Mutating a minibinder against a glycosyltransferase

The target was a glycosyltransferase, or possibly one domain of it. Its site was largely helical, with a nonpolar patch bordered by charged, mostly acidic side chains.

Target sequence: MTPRFMAAMLSVIIPTNDDPAGLVRTLAALVPVAMDGFVKEVILADPAAQASTLEIAEETGARIVEGPLKAACAVARHPWILVLGSGRVLPAGWEEEAARHIANHGSKAATWGKSGLFRRPKAEDGLLLRADQDAVDALRRRPRRLG

Starting binder, 67 residues: MEELRERFPGWSKEELGNQARIEVMRERGLDDLARTFAEGNIDELSREQLLDLARVIRAFFDEFMNA

This is the structural model for those sequences.
């Protein structure tokens, strides 16, 4: 199982906000999985063109796409996308969960978001989907729950 | 990562990644940042320290990703 899971390759898309410390926290958490080759690119969606966040984002070397989440997803170079909100750090073991999902559940999207009577998962909670899928549509179709 | 696993057997991927970043910080003379990062207090970093941490992160992204 391990070699098959290590073959999964992700584009991570981060919608940014006016929280540069949160952005850095999320990016720092991605370093170990980049070192292992599981995350192959990071793209920042800049729907709020905040100068304070932009300078820090540029210093990380991550690619910046001006525009909404959909525009950033459209330029992803890998077949699977993880959408991850600025400030979000997924639980330990998330990369093995993601790899297992990719191996075993076809093109079904998955989420680390919680749902309840008055709450639905959001893309920024962590949304795993195919690059040719739309994030809003994937959320409406009840992605598989991870976490 | 393999070198770090030999030096710190039994450490998680997250712990090894943290150690790798701390070691780069110290190589660059950023000892105060390394201390603060090891304590997990990212929210207490000054803006200049956040920029330095971003540059440290960039070193790993440049090495291990096709940016």

Nothing was measured in the laboratory; all structures and effects on binding were computed. Every mutation was in the binder, and each variant was made from the running best and compared with it.

The first variant, E14R, replaced a helix 2 glutamate lying near the like charge of target E95. Predicted binding did not change appreciably, and the mutation was set aside. The arginine only grazed target P32, so relieving the repulsion apparently counted for little here.

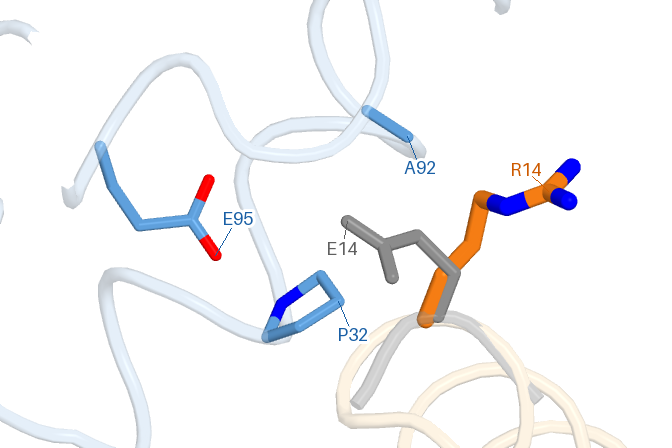
E14R is shown with the old side chain gray, the new one orange, and target P32, A92 and E95 blue. The close-ups each come from a single predicted structure, whose polar contacts are dashed; a bond that most other predictions lack is treated as absent in the text.

M1W+R47E changed the terminal methionine, which rested on target P32 and M35, and a helix 4 arginine that hydrogen-bonded to the backbone of target S52 and paired with E55. The variant was predicted to bind less readily and was dropped. The tryptophan kept only M35, while the glutamate faced E55 with a like charge. Charge reversal was a plausible cause, though neither mutation was tested alone.

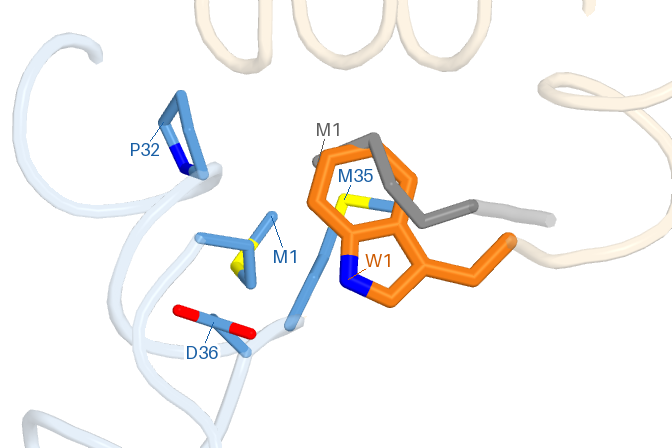
M1W is shown with target M1, P32, M35 and D36.

F61I shrank a helix 4 side chain that lay against target L27, A34 and V42. The modelled grip was about as tight as that of the running best, which stayed in place. The isoleucine met target T60 and A62 instead, perhaps trading one patch for another of similar value.

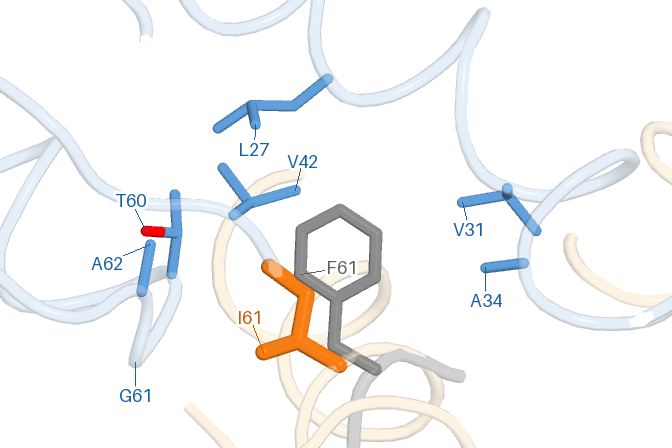
F61I is shown with target L27, A34, V42, T60 and A62.

G17F+R55Y replaced a helix 2 glycine that skimmed target P32 and a helix 4 arginine salt-bridged to target E59. The pair hurt predicted binding and was discarded. The phenylalanine reached target V31, P32 and M35, but binder M1 and K13 lost P32, and binder R5 lost its bridge to target D36. The tyrosine touched E59 without pairing charges. Either crowding or the lost charge could have been responsible.

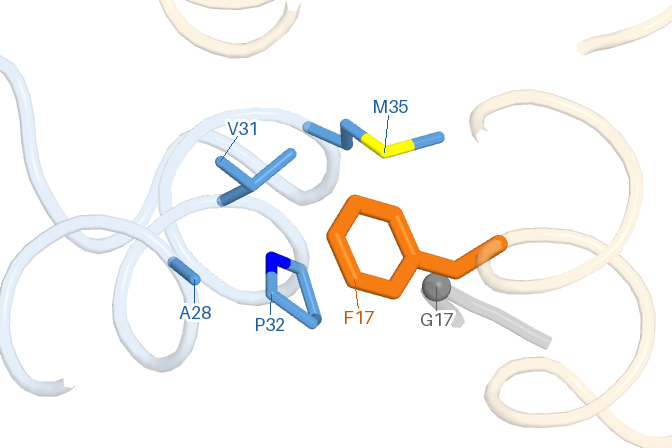
G17F is shown with target A28, V31, P32 and M35.

F64Y+A67Q altered the binder's C-terminal end, where the phenylalanine contacted target A34 and M35 and the alanine brushed target R77. This variant was predicted to bind more readily and became the running best. The tyrosine kept the same partners, and the glutamine only grazed target E41, V42, R63 and R77. These contacts did not explain the gain.

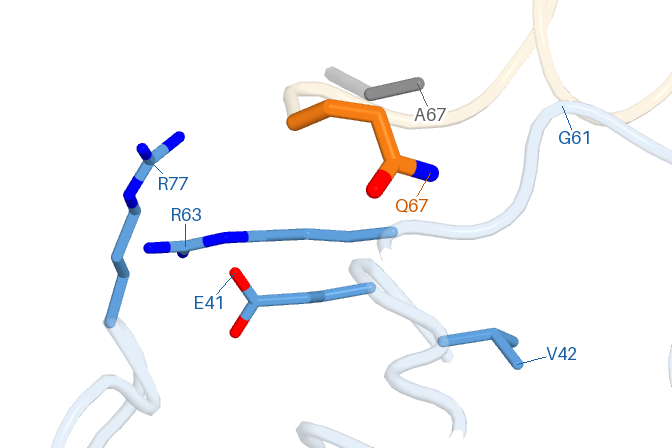
A67Q is shown with target E41, V42, R63 and R77.

F60L replaced a helix 4 ring lying on target V31 and M35. The computed grip tightened, and the mutation was carried forward. The leucine kept only V31, but binder F61 gained contact with target V31 and A34. The smaller residue may have let its neighbour settle, outweighing the contacts lost between binder M1 and target P32 and between binder R21 and target A28.

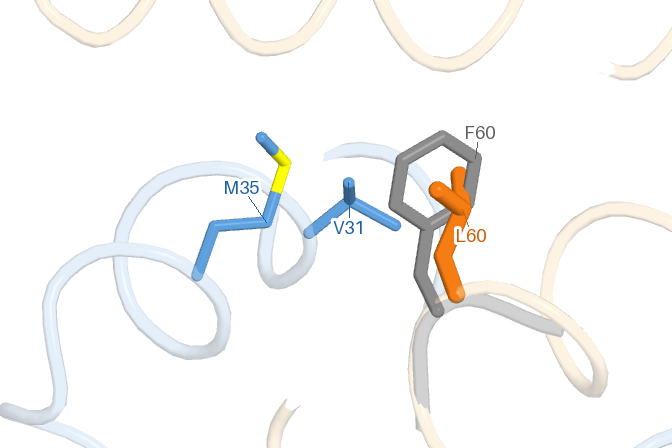
F60L is shown with target V31 and M35.

E14R+R21Q changed the glutamate near target E95 and a helix 2 arginine that by then had no stable partner on the target. The pair helped predicted binding, and both were kept. Binder R14 hydrogen-bonded to the backbone of target L90, while binder Q21 bonded to that of target A28 and nestled against A28 and V31. The earlier neutral result for E14R suggested that the glutamine or the combination mattered, although the surrounding design had also changed.

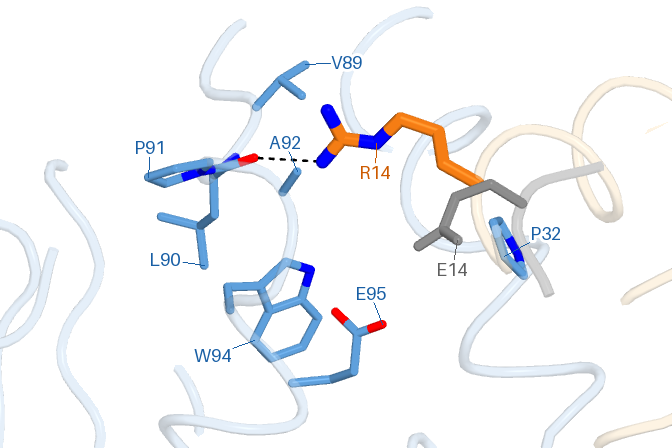
E14R is shown with target P32, L90, W94 and E95.

L50K+L53V replaced two helix 4 leucines, the first touching target P20, A21, V24 and I56 and the second V24. The binder was predicted to bind much as before, so the pair was not kept. Both new residues retained those partners, the lysine probably using its hydrocarbon stem in place of leucine.

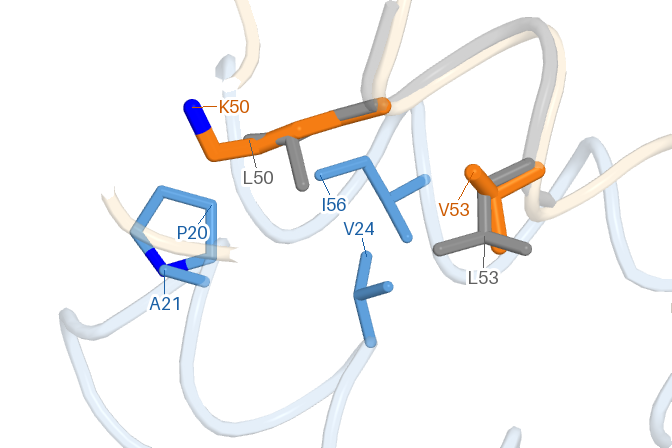
L50K+L53V is shown with target P20, A21, V24 and I56.

F61L+M65D changed the ring covering target L27, L30, V31, A34 and V42 and the methionine lying along target A34 and the strand from V39 to V42. The modelled grip loosened, and the variant was dropped. The leucine scarcely reached A34, and the aspartate found no lasting contact. Lost nonpolar packing was the likely cause. The earlier tolerance of F61I cast suspicion on M65D without isolating it.

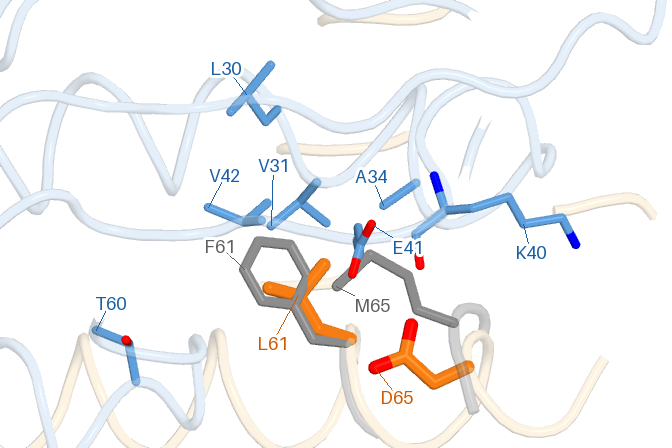
F61L+M65D is shown with target L30, V31, A34, K40, E41 and V42.

I42M+R58K exchanged a loop isoleucine resting on target R25 and a helix 4 arginine spanning target E59, T60 and G61. It made little difference to predicted binding, and the running best stood. The methionine still met R25, and the lysine kept T60 and G61, presumably because each preserved the character of the old side chain.

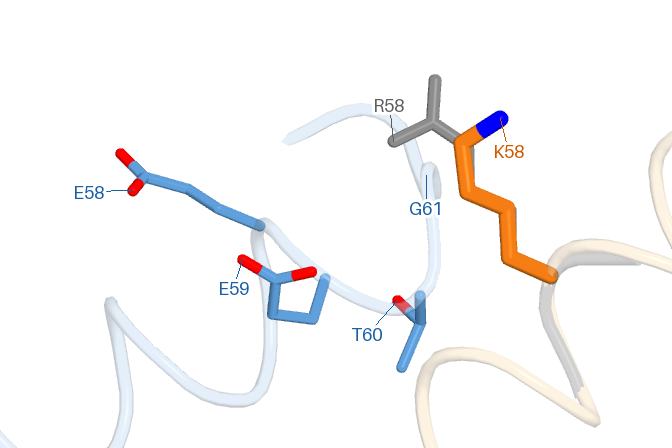
R58K is shown with target E58, E59, T60 and G61.

Q21W replaced the glutamine that touched target A28 and V31 and bonded to the A28 backbone. The variant was predicted to bind far less readily and was discarded. The tryptophan touched both residues but lacked the hydrogen bond. Binder R14 also lost its bond to target L90, and binder I57 lost target V31, suggesting that the bulky ring disturbed the surrounding fit.

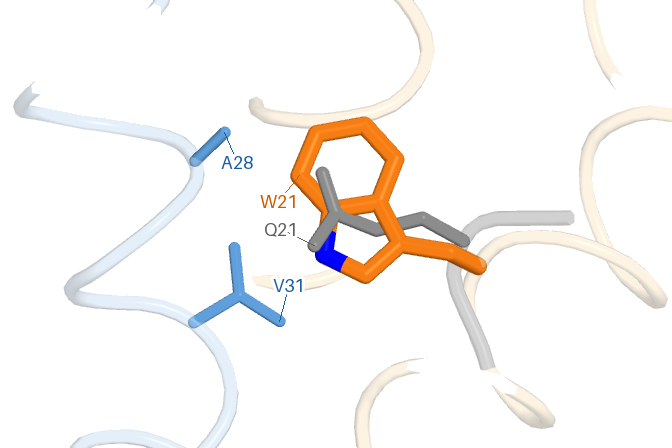
Q21W is shown with target A28 and V31.

A20K+L50P changed a helix 2 alanine against target M35 and the leucine on target P20, A21, V24 and I56. The expected grip was looser than that of the running best, which was retained. The lysine kept M35, but the proline held only I56, and binder K13 and R14 lost their polar links to target E95 and L90. Proline may have distorted helix 4, or lysine may have crowded helix 2 against the target.

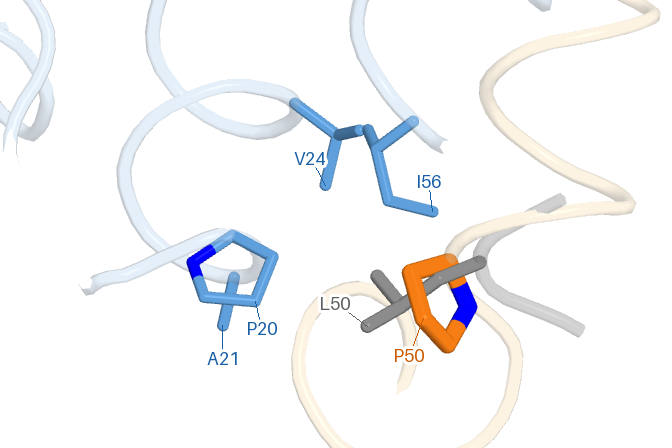
L50P is shown with target P20, A21, V24 and I56.

R55S+R58L replaced the arginine paired with target E59 and the one lying across target E59, T60 and G61. The mutations hurt predicted binding and were left behind. The serine touched E59 without a salt bridge, and the leucine reached only T60. This acidic edge seemed to prefer long, positive side chains, though the two effects were not separated.

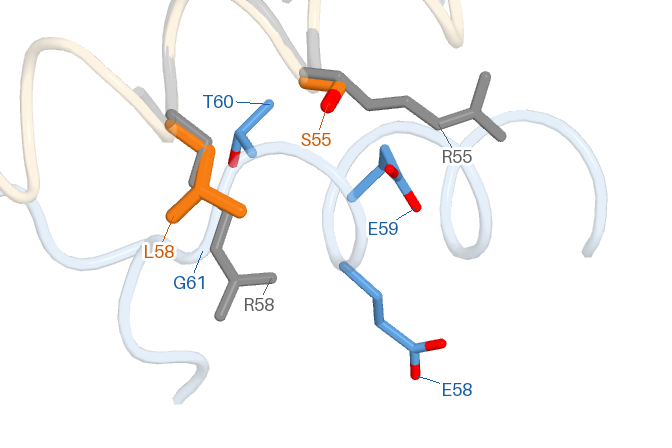
R55S+R58L is shown with target E58, E59, T60 and G61.

G17I changed the glycine lying lightly against target V31, P32 and M35. The binder was predicted to bind far less readily, and glycine was retained. The isoleucine pressed on P32 and M35, but binder M1 and K13 again lost target P32, and binder R5 lost target D36. The same losses had accompanied G17F+R55Y, suggesting that a large side chain here wedged the surfaces apart.

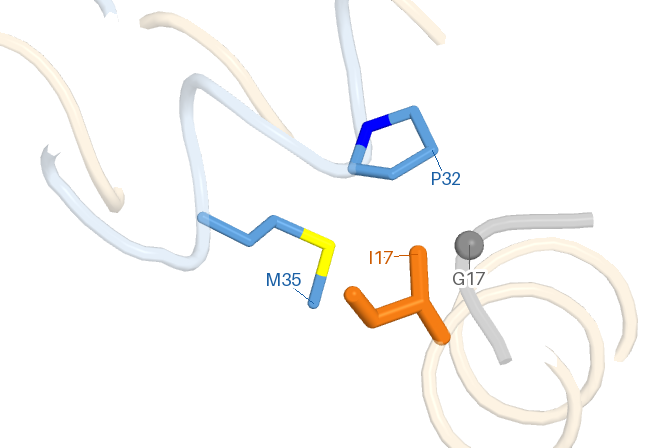
G17I is shown with target P32 and M35.

Q21K+D43W replaced the glutamine bonded to target A28 and a loop aspartate paired with target R25. The computed grip weakened, and the pair was dropped. The lysine preserved the backbone bond and the contact with target V31 but no longer packed against A28, while the tryptophan merely leaned on R25. The lost salt bridge or a poorer fit at binder position 21 could have explained the decline.

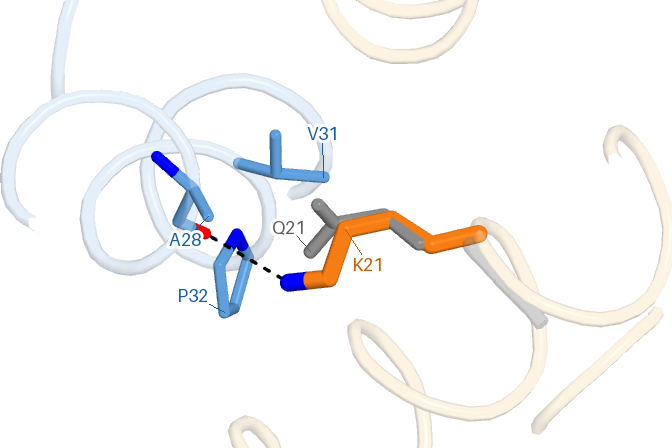
Q21K is shown with target A28, V31 and P32.

L50D+L53F changed the leucine on target P20, A21, V24 and I56 and its neighbour on V24. Predicted binding was essentially unchanged, and the variant was not adopted. The aspartate kept only A21 and V24, while the phenylalanine spanned V24 and target A28. The ring may have compensated, or binder position 50 may simply have been tolerant.

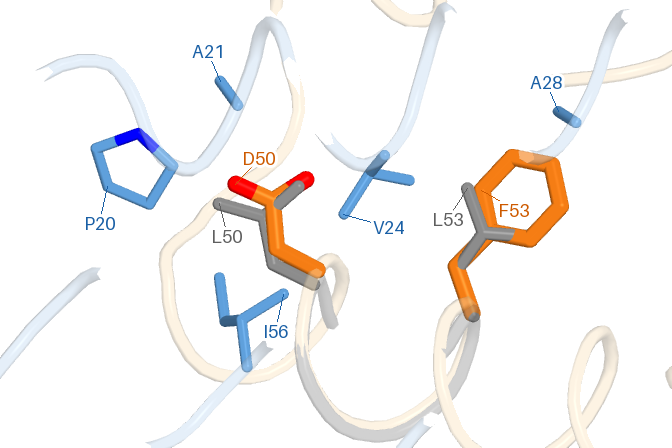
L50D+L53F is shown with target P20, A21, V24, A28 and I56.

The best design overall was the seventh variant, carrying E14R+R21Q+F60L+F64Y+A67Q. It was predicted to bind far better than the starting design, and its interface was modelled with confidence.

Final sequence: MEELRERFPGWSKRELGNQAQIEVMRERGLDDLARTFAEGNIDELSREQLLDLARVIRALFDEYMNQ

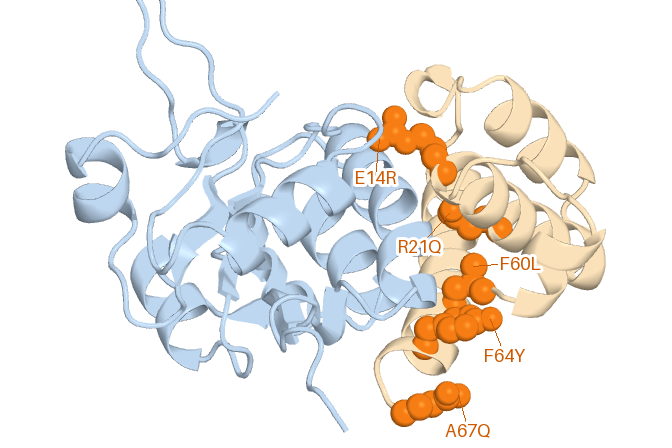
The final complex is shown with the target pale blue, the binder pale orange, and the side chains that differ from the start as orange spheres.

The predictions favored a nonpolar face on binder helix 4, with I57, F61 and M65 covering the target from L27 to A34 and along the V39 to V42 strand. Leucine was preferred to phenylalanine at binder position 60, and Y64 and Q67 were favored as a pair. On helix 2, the predictions favored glycine at 17 and the combination of R14 and Q21, both hydrogen-bonded to the target backbone. Around this core they favored complementary charges: binder R5 and K13 against target D36, binder D43 against target R25, binder R47 and R55 against target E55 and E59, and arginine or lysine at binder position 58.

Binder positions 50 and 53 accepted quite different pairs of side chains. The clearest things to avoid were bulk at 17 and tryptophan at 21. On the weaker evidence of paired mutations, the predictions also disfavored acids at 47 or 65, proline at 50, and giving up the salt bridges at the rim.